Interviewer: The target is a MADS-box domain from a flowering plant (Pentapetalae), one of a family of DNA-binding transcription factors. Its sequence is: MTRAKIKIKKIDNITARQVTFSKRRRGLFKKAEELSVLCDAEVGLIVFSSTGKLFDYSNARYVHTD
The starting binder, an 87-residue miniprotein, is: GEVYLRPYKIEINGEKVYLGIIERKDPENDERIIVVINADPKSEKNFPFSKITKEEAEKIEEEGNPIELSENDFQYKIFKKLYEEWQ

Modelled complex:
């Protein structure tokens, strides 16, 4: 059945884009944590979304100076 | 869209760090990831992860020169895997 294809596709595209970014960010943070342990290194990440939102992650050894 | 990785070696508060900028440029999206890695895992100093602002990152991109990392450098390994994860 093809009658709802266009409507579902548009809604799915918007929702999929939002979910994809969040999933990619979570996966990136998890990967950074894994690499920090594997390499015994302090890793910090700052992610800027297409809308300019800031998301950060840091290993526990980072010190916040502000 | 294209995804770029640009590594830099800089000094923050007397501590050498590697900063990698992973950027995606699409007609509809610009996404940017700033990765900061201590340059010496034996360093006795705590690396302060201060809030690197968007403006500071842009200044580093405008003024800094990307460095060449060896495939044997652990910083290269970290940057490469994060770049691959983000693609």
């Amino acid at each position: 059945m093809t009658r709802a294809k266009i409507k579902i596709k548009k809604i799915d595209n918007i929702t999929a884009r939002q979910v994809t970014f969040s999933k990619r960010r979570r996966g990136l943070f998890k990967k950074a944590e894994e690499l920090s342990v594997l390499c015994d290194a302090e890793v910090g990440l700052i992610v800027f979304s297409s809308t300019g939102k800031l998301f950060d992650y840091s290993n526990a050894r980072y010190v916040h100076t502000d | 869209g294209e995804v770029y990785l640009r590594p830099y070696k800089i000094e923050i508060n007397g501590e050498k760090v590697y900063l990698g900028i992973i950027e995606r440029k699409d007609p509809e999206n610009d996404e940017r990831i700033i990765v900061v890695i201590n340059a010496d895992p034996k360093s006795e100093k705590n690396f302060p992860f201060s809030k690197i602002t968007k403006e500071e990152a842009e200044k580093i991109e405008e003024e800094g020169n990307p460095i060449e990392l060896s495939e044997n450098d652990f910083q290269y390994k970290i940057f490469k895997k994060l770049y691959e994860e983000w693609q």
Where do the two meet?

Designer: On the target, at a long helix running from about F21 to C39, the strand after it, E42 to S49, and a nearby loop around Y62. The binder lays its strand 3, R32 to N38, along that target strand, backbone to backbone. Its helix 2 brings I78, K81, L82, E85 and W86 to the target's helix. Both the structures and the verdicts on binding are computed, the verdicts from a predicted quality of the interface; nothing here is measured.

Interviewer: The first design carries three swaps: E31M in a loop, I37W in strand 3 and L82D in helix 2. How does it fare?

Designer: It is far less likely to bind, by the model, so the starting binder stays the current lead. There, E31 packs against the target's F21 and forms a salt bridge with its R24, I37 only grazes A41 and E42, and L82 nestles among L28, K31, A32 and L35. The variant has no reliable predicted placement, so its new contacts can't be read. A charged aspartate probably suits that largely greasy patch poorly, but the three swaps aren't separated.

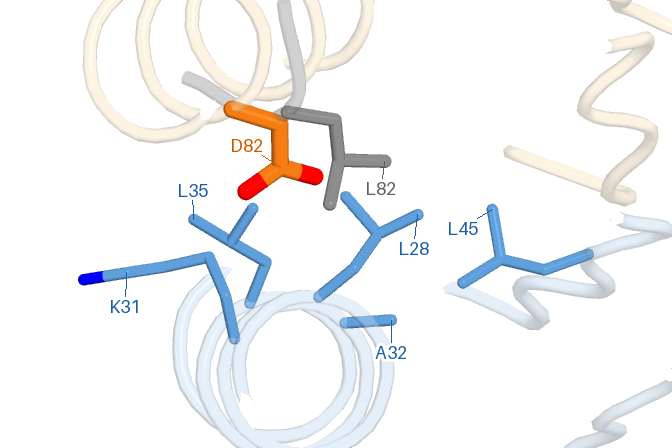
L82D laid onto the earlier design's pose, with the old side chain in gray, the new one in orange and the target's L28, K31, A32, L35 and L45 in blue. These views use one predicted model apiece and draw its polar contacts as dashes; a bond that most other predictions lack is treated as absent in the text.

Interviewer: Next, R24Q in strand 2 and K54L in helix 1, again on the starting binder.

Designer: Predicted binding is improved, and this becomes the current lead. The binder's R24 sits close to the target's own R24, two positive charges together; Q24 makes a hydrogen bond to it instead. Residue 54 rests on the target's F48 before and after, and leucine is probably the better match for that aromatic ring. The pose also shifts: R32 now pairs with S50 through the backbone, K42 forms a salt bridge with D40, and F49 reaches L45. The swaps share the credit.

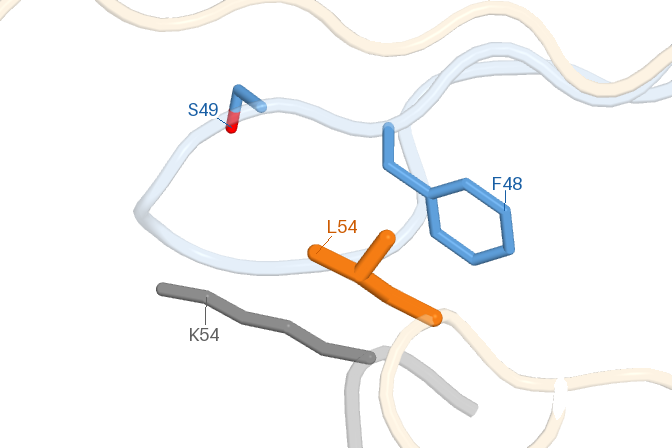
K54L, with the old binder laid onto the new pose, near the target's F48 and S49.

Interviewer: On that lead, G1Y at the very start of the chain and Y4K in strand 1?

Designer: Predicted binding is essentially unchanged, and the current lead stays. Neither position has a lasting contact with the target, before or after, which probably explains the small effect. The backbone pairing of R32 with S50 does disappear, without a visible penalty.

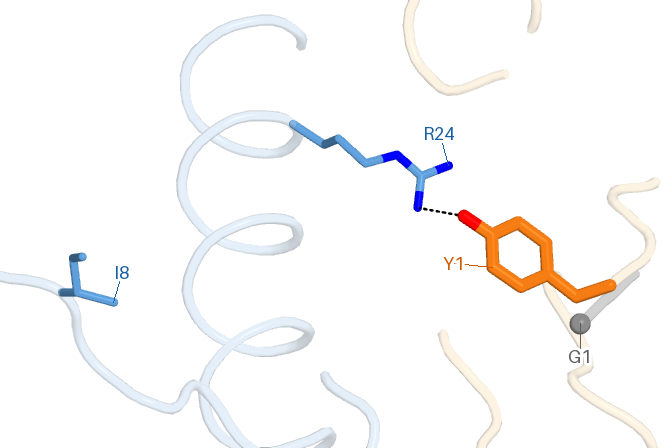
G1Y, with the target's I8 and R24.

Interviewer: What about R6Q in strand 1 with S50G in a loop?

Designer: This pair is predicted to be severely damaging, and it is not carried forward. In the current lead, R6 has no settled contact and S50 merely brushes the target's I46 and K53. The variant's placement is too uncertain to interpret, and the old contacts don't explain so large a drop.

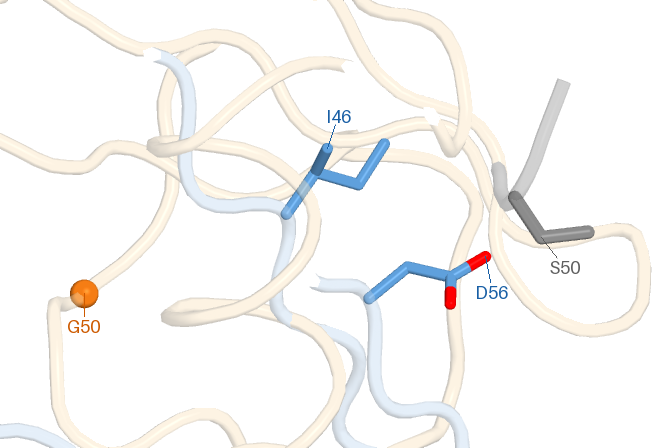
S50G laid onto the earlier design's pose, near the target's I46 and D56.

Interviewer: Then E2F in strand 1, I34L in strand 3 and I78V in helix 2.

Designer: The modelled interaction gets weaker, so the lead is kept. Position 2 touches nothing on the target either way. L34 keeps the backbone pairing with F48 and also packs on it. I78 leans on C39, while V78 leans on V43 instead; the smaller side chain may fill this spot less well. Elsewhere, E31 gains S50, R32 loses its pairing with S50, and V36 comes off F48. Which swap costs the most is unresolved.

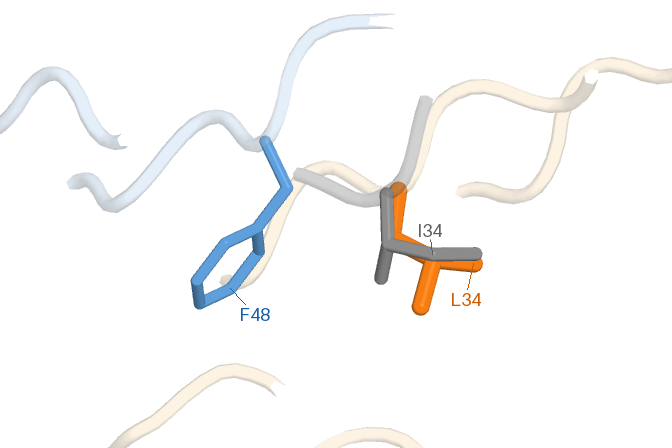
I34L, with the target's F48.

Interviewer: Now N29S and L69H, both in loops, together with I34V in strand 3.

Designer: By the model this design is less likely to bind, and the lead stands. N29 grazes the target's R17, S29 grazes S50, and residue 69 has no settled contact in either form. The notable change is in the strand: residue 34 pairs with I46 instead of F48, and R32 with F48 instead of S50. I33 trades F21 for L28, V35 loses V47, and E31 gains F21. Valine's smaller side chain may hold the lead's alignment less firmly, though the companion swaps cloud that.

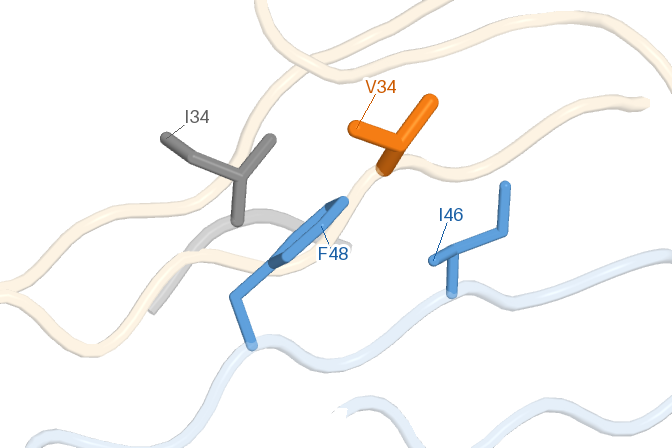
I34V, with the old binder laid onto the new pose, near the target's I46 and F48.

Interviewer: L54M in helix 1 and E85M in helix 2?

Designer: These are predicted to be harmful as a pair, and the lead is unchanged. M54 still sits on F48. E85 packs against G27, L28 and K31, but M85 keeps only the first two. Losing a negative charge beside the positive K31 is a plausible cost. The pose moves as well, and the Q24 hydrogen bond to the target's R24, the R32 pairing with S50 and the V36 contact with F48 all go.

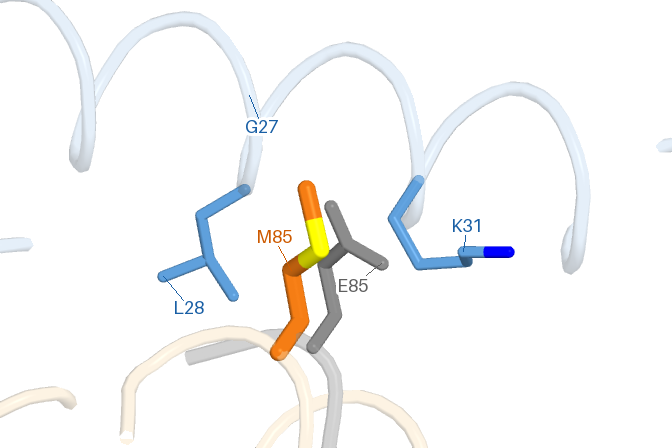
E85M, with the old binder laid onto the new pose, near the target's G27, L28 and K31.

Interviewer: Another at that position: E85D, with Q24R in strand 2 and R32E in strand 3.

Designer: Predicted binding is sharply reduced, and the lead remains. Q24 has its hydrogen bond to the target's R24, R32 pairs with S50 by backbone, and E85 packs on G27, L28 and K31. No trustworthy pose replaces them. Q24R would bring back a positive charge near the target's R24, a likely handicap, but the model doesn't apportion the loss.

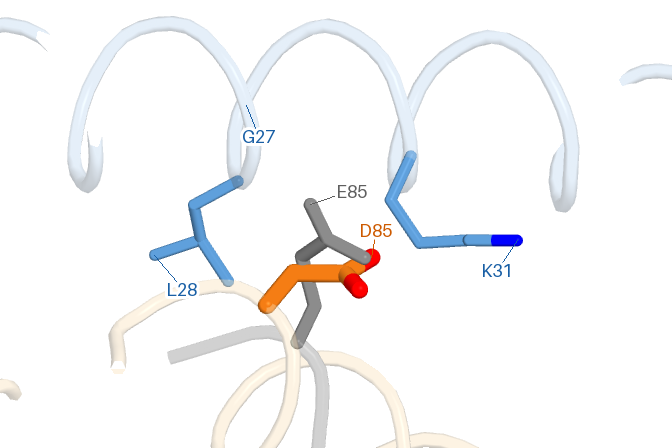
E85D laid onto the earlier design's pose, near the target's G27, L28 and K31.

Interviewer: I34V returns, this time with its strand 3 neighbour N38Q.

Designer: The pair is predicted to be disadvantageous, and the lead holds. V34 again pairs with I46 rather than F48, and residue 38 moves from G44 to E42. R32 goes to F48, I33 leaves F21 for L28, V35 loses V47 and E31 gains F21. The same slide appears in both designs containing I34V, so the smaller valine is a reasonable suspect, not a proven one.

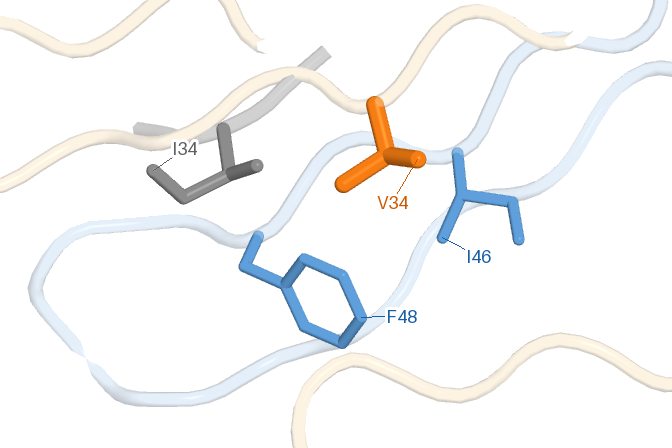
I34V in the design with N38Q, the old binder laid onto the new pose, near the target's I46 and F48.

Interviewer: V36D in strand 3 and E68Y in a loop?

Designer: The model finds this far less likely to bind, so it is dropped. V36 pairs with I46 through the backbone and packs on F48, whereas E68 has no settled contact. The variant's pose is too doubtful to read. A charged aspartate is probably a poor stand-in for valine beside F48, though E68Y could contribute.

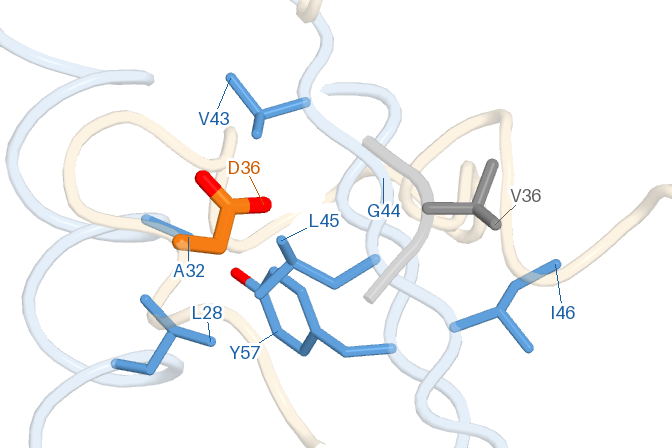
V36D laid onto the earlier design's pose, near the target's L28, A32, V43, G44, L45, I46 and Y57.

Interviewer: Back to the helices, with L54M and E85H.

Designer: The modelled interaction weakens, and the lead stays put. M54 loses its hold on F48. H85 still packs on G27, L28 and K31, and its side chain adds a hydrogen bond to the backbone of G27. That gain doesn't rescue the design; glutamate's negative charge may matter more near K31. In the strand, R32 and I34 lose their pairings with S50 and F48, and V35 trades V47 for L45.

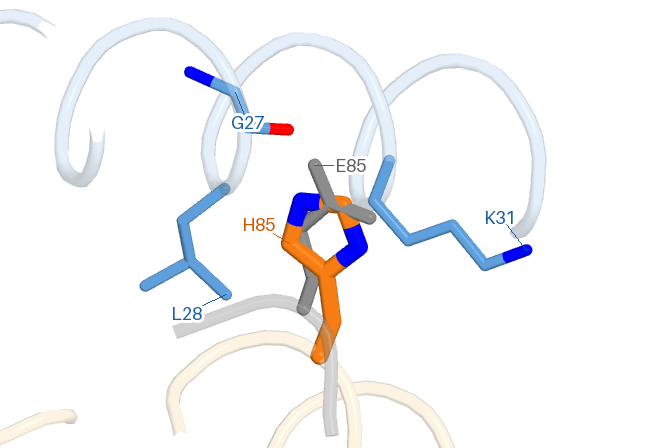
E85H, with the target's G27, L28 and K31.

Interviewer: V36I in strand 3, I78L in helix 2 and Q87F at the chain's end?

Designer: Together they are predicted to be damaging, and the lead is retained. I36 pairs with G44 instead of I46 and leaves F48. L78 packs on L35 instead of C39, and F87 grazes A16 and R24 where Q87 grazes R24 alone. E31 regains a salt bridge with the target's R24, but Q24 loses its hydrogen bond there. R32 moves from S50 to F48, and I33 from F21 to L28. The extra bulk at 36 may disfavour the lead's alignment.

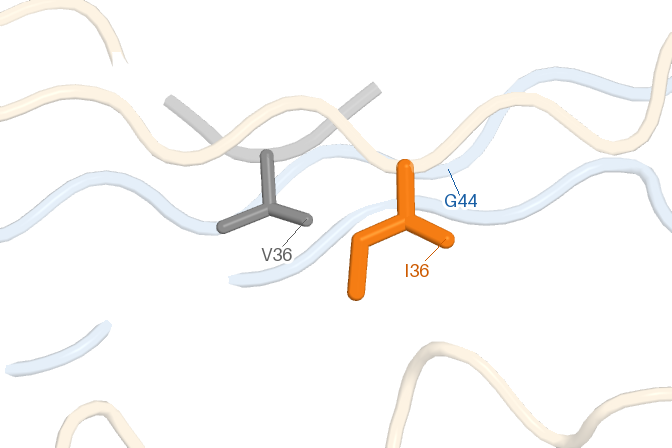
V36I, with the old binder laid onto the new pose, near the target's G44.

Interviewer: Q24Y in strand 2, L54K in helix 1 and N72D in a loop.

Designer: Less likely to bind, according to the model; the lead continues. Y24 only skims V19 and R24, without the hydrogen bond Q24 makes to the target's R24, and that lost polar partner may be part of the cost. K54 keeps F48 and adds S50. Residue 72 has no settled contact either way. E31 gains a hydrogen bond to S50 and I33 reaches S49, while R32 loses its pairing with S50.

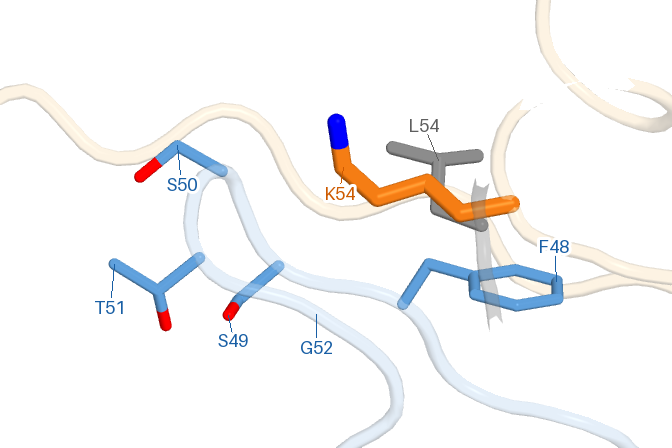
L54K, with the target's F48, S49, S50, T51 and G52.

Interviewer: Two tryptophans: E68W in a loop and I78W in helix 2.

Designer: Predicted to be strongly harmful, so neither is carried forward. E68 has no settled contact, while I78 packs on C39. The variant has no dependable placement. Tryptophan is much larger than isoleucine and may not fit at 78, but the two swaps are untested apart.

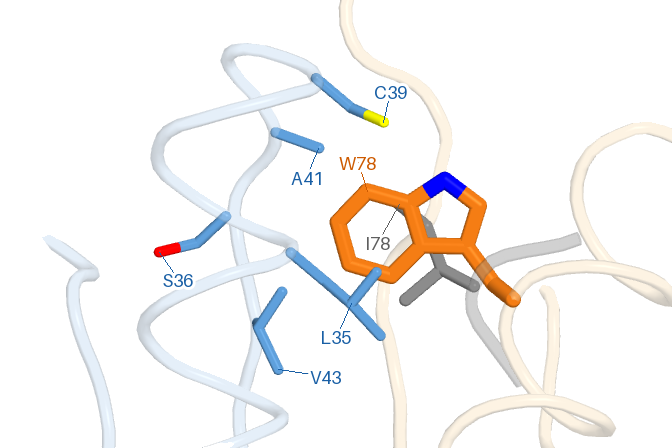
I78W, with the target's L35, S36, C39, A41 and V43.

Interviewer: P41A at the edge of strand 3, K45Y in a loop and L82F in helix 2?

Designer: Predicted binding falls steeply, and the lead is kept. Oddly, F82 holds all of L82's contacts, L28, K31, A32 and L35, and adds V43 and L45. A41 packs on E42, where P41 just grazes D40 and the target's A41. Residue 45 touches nothing steadily, and K42 comes off D40. These contacts don't account for the size of the loss.

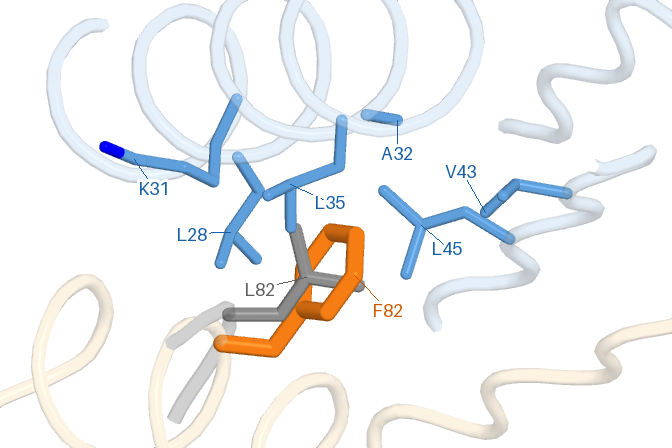
L82F, with the target's L28, K31, A32, L35, V43 and L45.

Interviewer: V35I in strand 3 with K81E in helix 2.

Designer: The modelled interaction gets stronger, and this design becomes the current lead. K81 packs on L35; E81 does too, and adds a salt bridge with K31. Exchanging a positive charge for a negative one beside that lysine is a likely benefit. I35 keeps V35's contacts with L28 and V47, while I33 loses F21. The swaps come as a pair, so the gain belongs to both.

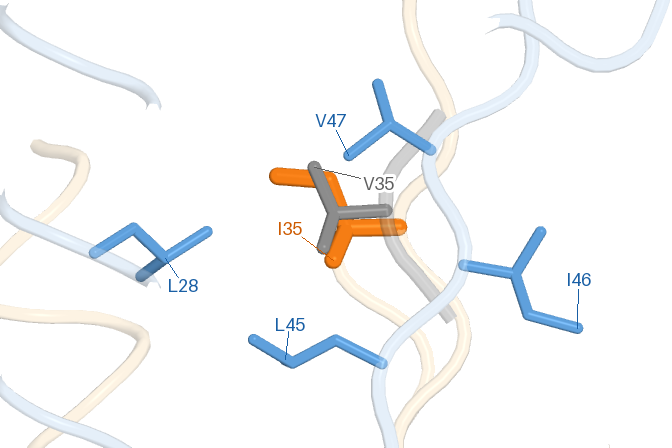
V35I, with the target's L28, L45, I46 and V47.

Interviewer: On the new lead, E31S and F74M in loops, and V36W in strand 3?

Designer: Predicted to be detrimental, leaving the lead in place. W36 pairs with and packs on G44, giving up I46 and F48; its bulk may not suit the lead's alignment. M74 keeps C39 but loses the target's A41. S31 grazes F21 and F48 where E31 grazes S50. R32 pairs with F48, I34 loses that pairing, and I33 takes over L28 and V47 as I35 leaves them.

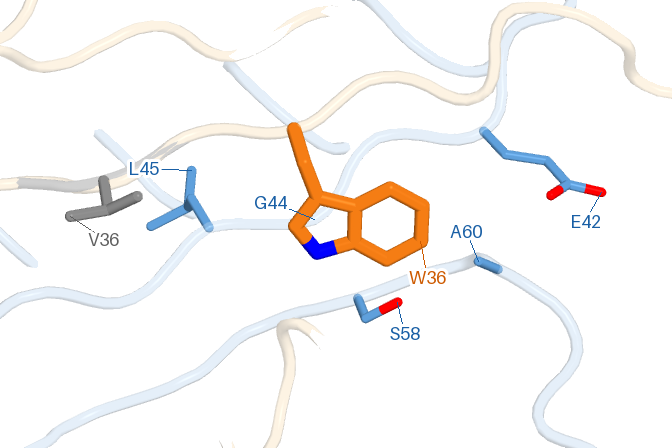
V36W, with the old binder laid onto the new pose, near the target's E42, G44, L45, S58 and A60.

Interviewer: N38Q comes back, now with D40R, both in strand 3.

Designer: This time the model predicts an advantage, and the design becomes the current lead. Q38 keeps the backbone pairing with G44. Residue 40 keeps its pairing with E42, and arginine adds a salt bridge where aspartate has a like charge, a probable gain. The pose shifts: E31 packs on S50, I33 on F21 and I34 on F48, while V36 loses F48 and F49 loses L45 and I46. N38Q is evidently tolerable in this setting, but its own share is unknown.

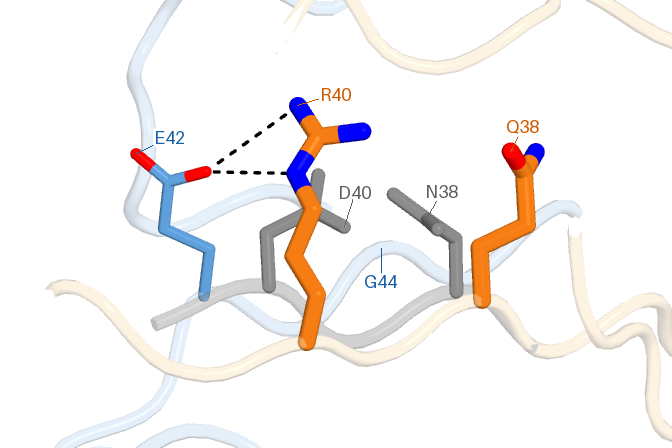
N38Q and D40R, with the target's E42 and G44.

Interviewer: And N46D and F49L in loops, with E61L in helix 1?

Designer: More likely to bind, by the model, so this design takes over as the current lead. F49 packs on E42, V43 and G44; L49 keeps the first two, adds Y62 and pairs with V63 through the backbone. Leucine's smaller size may suit this loop better. N46 grazes E42, D46 has no settled contact, and residue 61 has none before or after. K42 regains its salt bridge with D40, F74 reaches C39 and I78 reaches L35. The three swaps aren't separated.

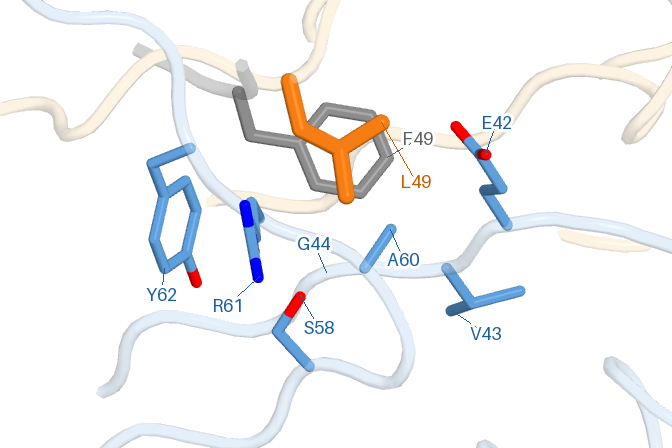
F49L, with the target's E42, V43, G44, S58, A60, R61 and Y62.

Interviewer: So which design finishes on top?

Designer: That one. It is predicted to bind far better than the starting binder, with a confident modelled interface. Its sequence is: GEVYLRPYKIEINGEKVYLGIIEQKDPENDERIIIVIQARPKSEKDFPLSKITLEEAEKILEEGNPIELSENDFQYKIFKELYEEWQ

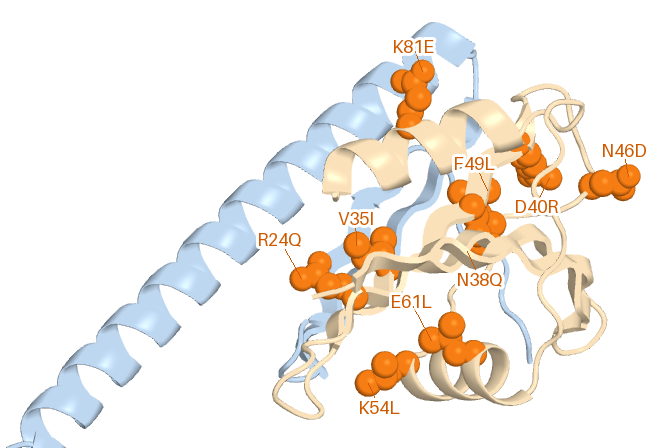
The whole final complex, target in pale blue and binder in pale orange, with side chains that differ from the start shown as orange spheres.

Interviewer: What does this target want from a binder?

Designer: The predictions favor a strand that pairs along E42 to F48, with I34 opposite F48, V36 opposite I46, Q38 opposite G44 and R40 opposite E42. Position 34 seems to want isoleucine, and 36 a compact, greasy valine: aspartate, isoleucine and tryptophan there all appear in weaker designs. Position 40 favors a positive charge to meet E42.

On the helix, L82 covers L28, A32 and L35, and both aspartate and phenylalanine there accompany large losses. I78 seems best left as isoleucine. E81 and E85 put negative charge near K31, and the substitutes tried at 85 all sit in weaker designs.

Around the edges, position 24 favors an uncharged glutamine facing the target's R24, 54 a leucine on F48, and 49 a leucine by V43 and Y62. The things to avoid are positive charge near that R24, negative charge facing E42, charge in the greasy patches, and oversized side chains at 36 and 78. Most of these swaps are tested in company, so each lesson is a lead to check one change at a time, and real binding remains unknown.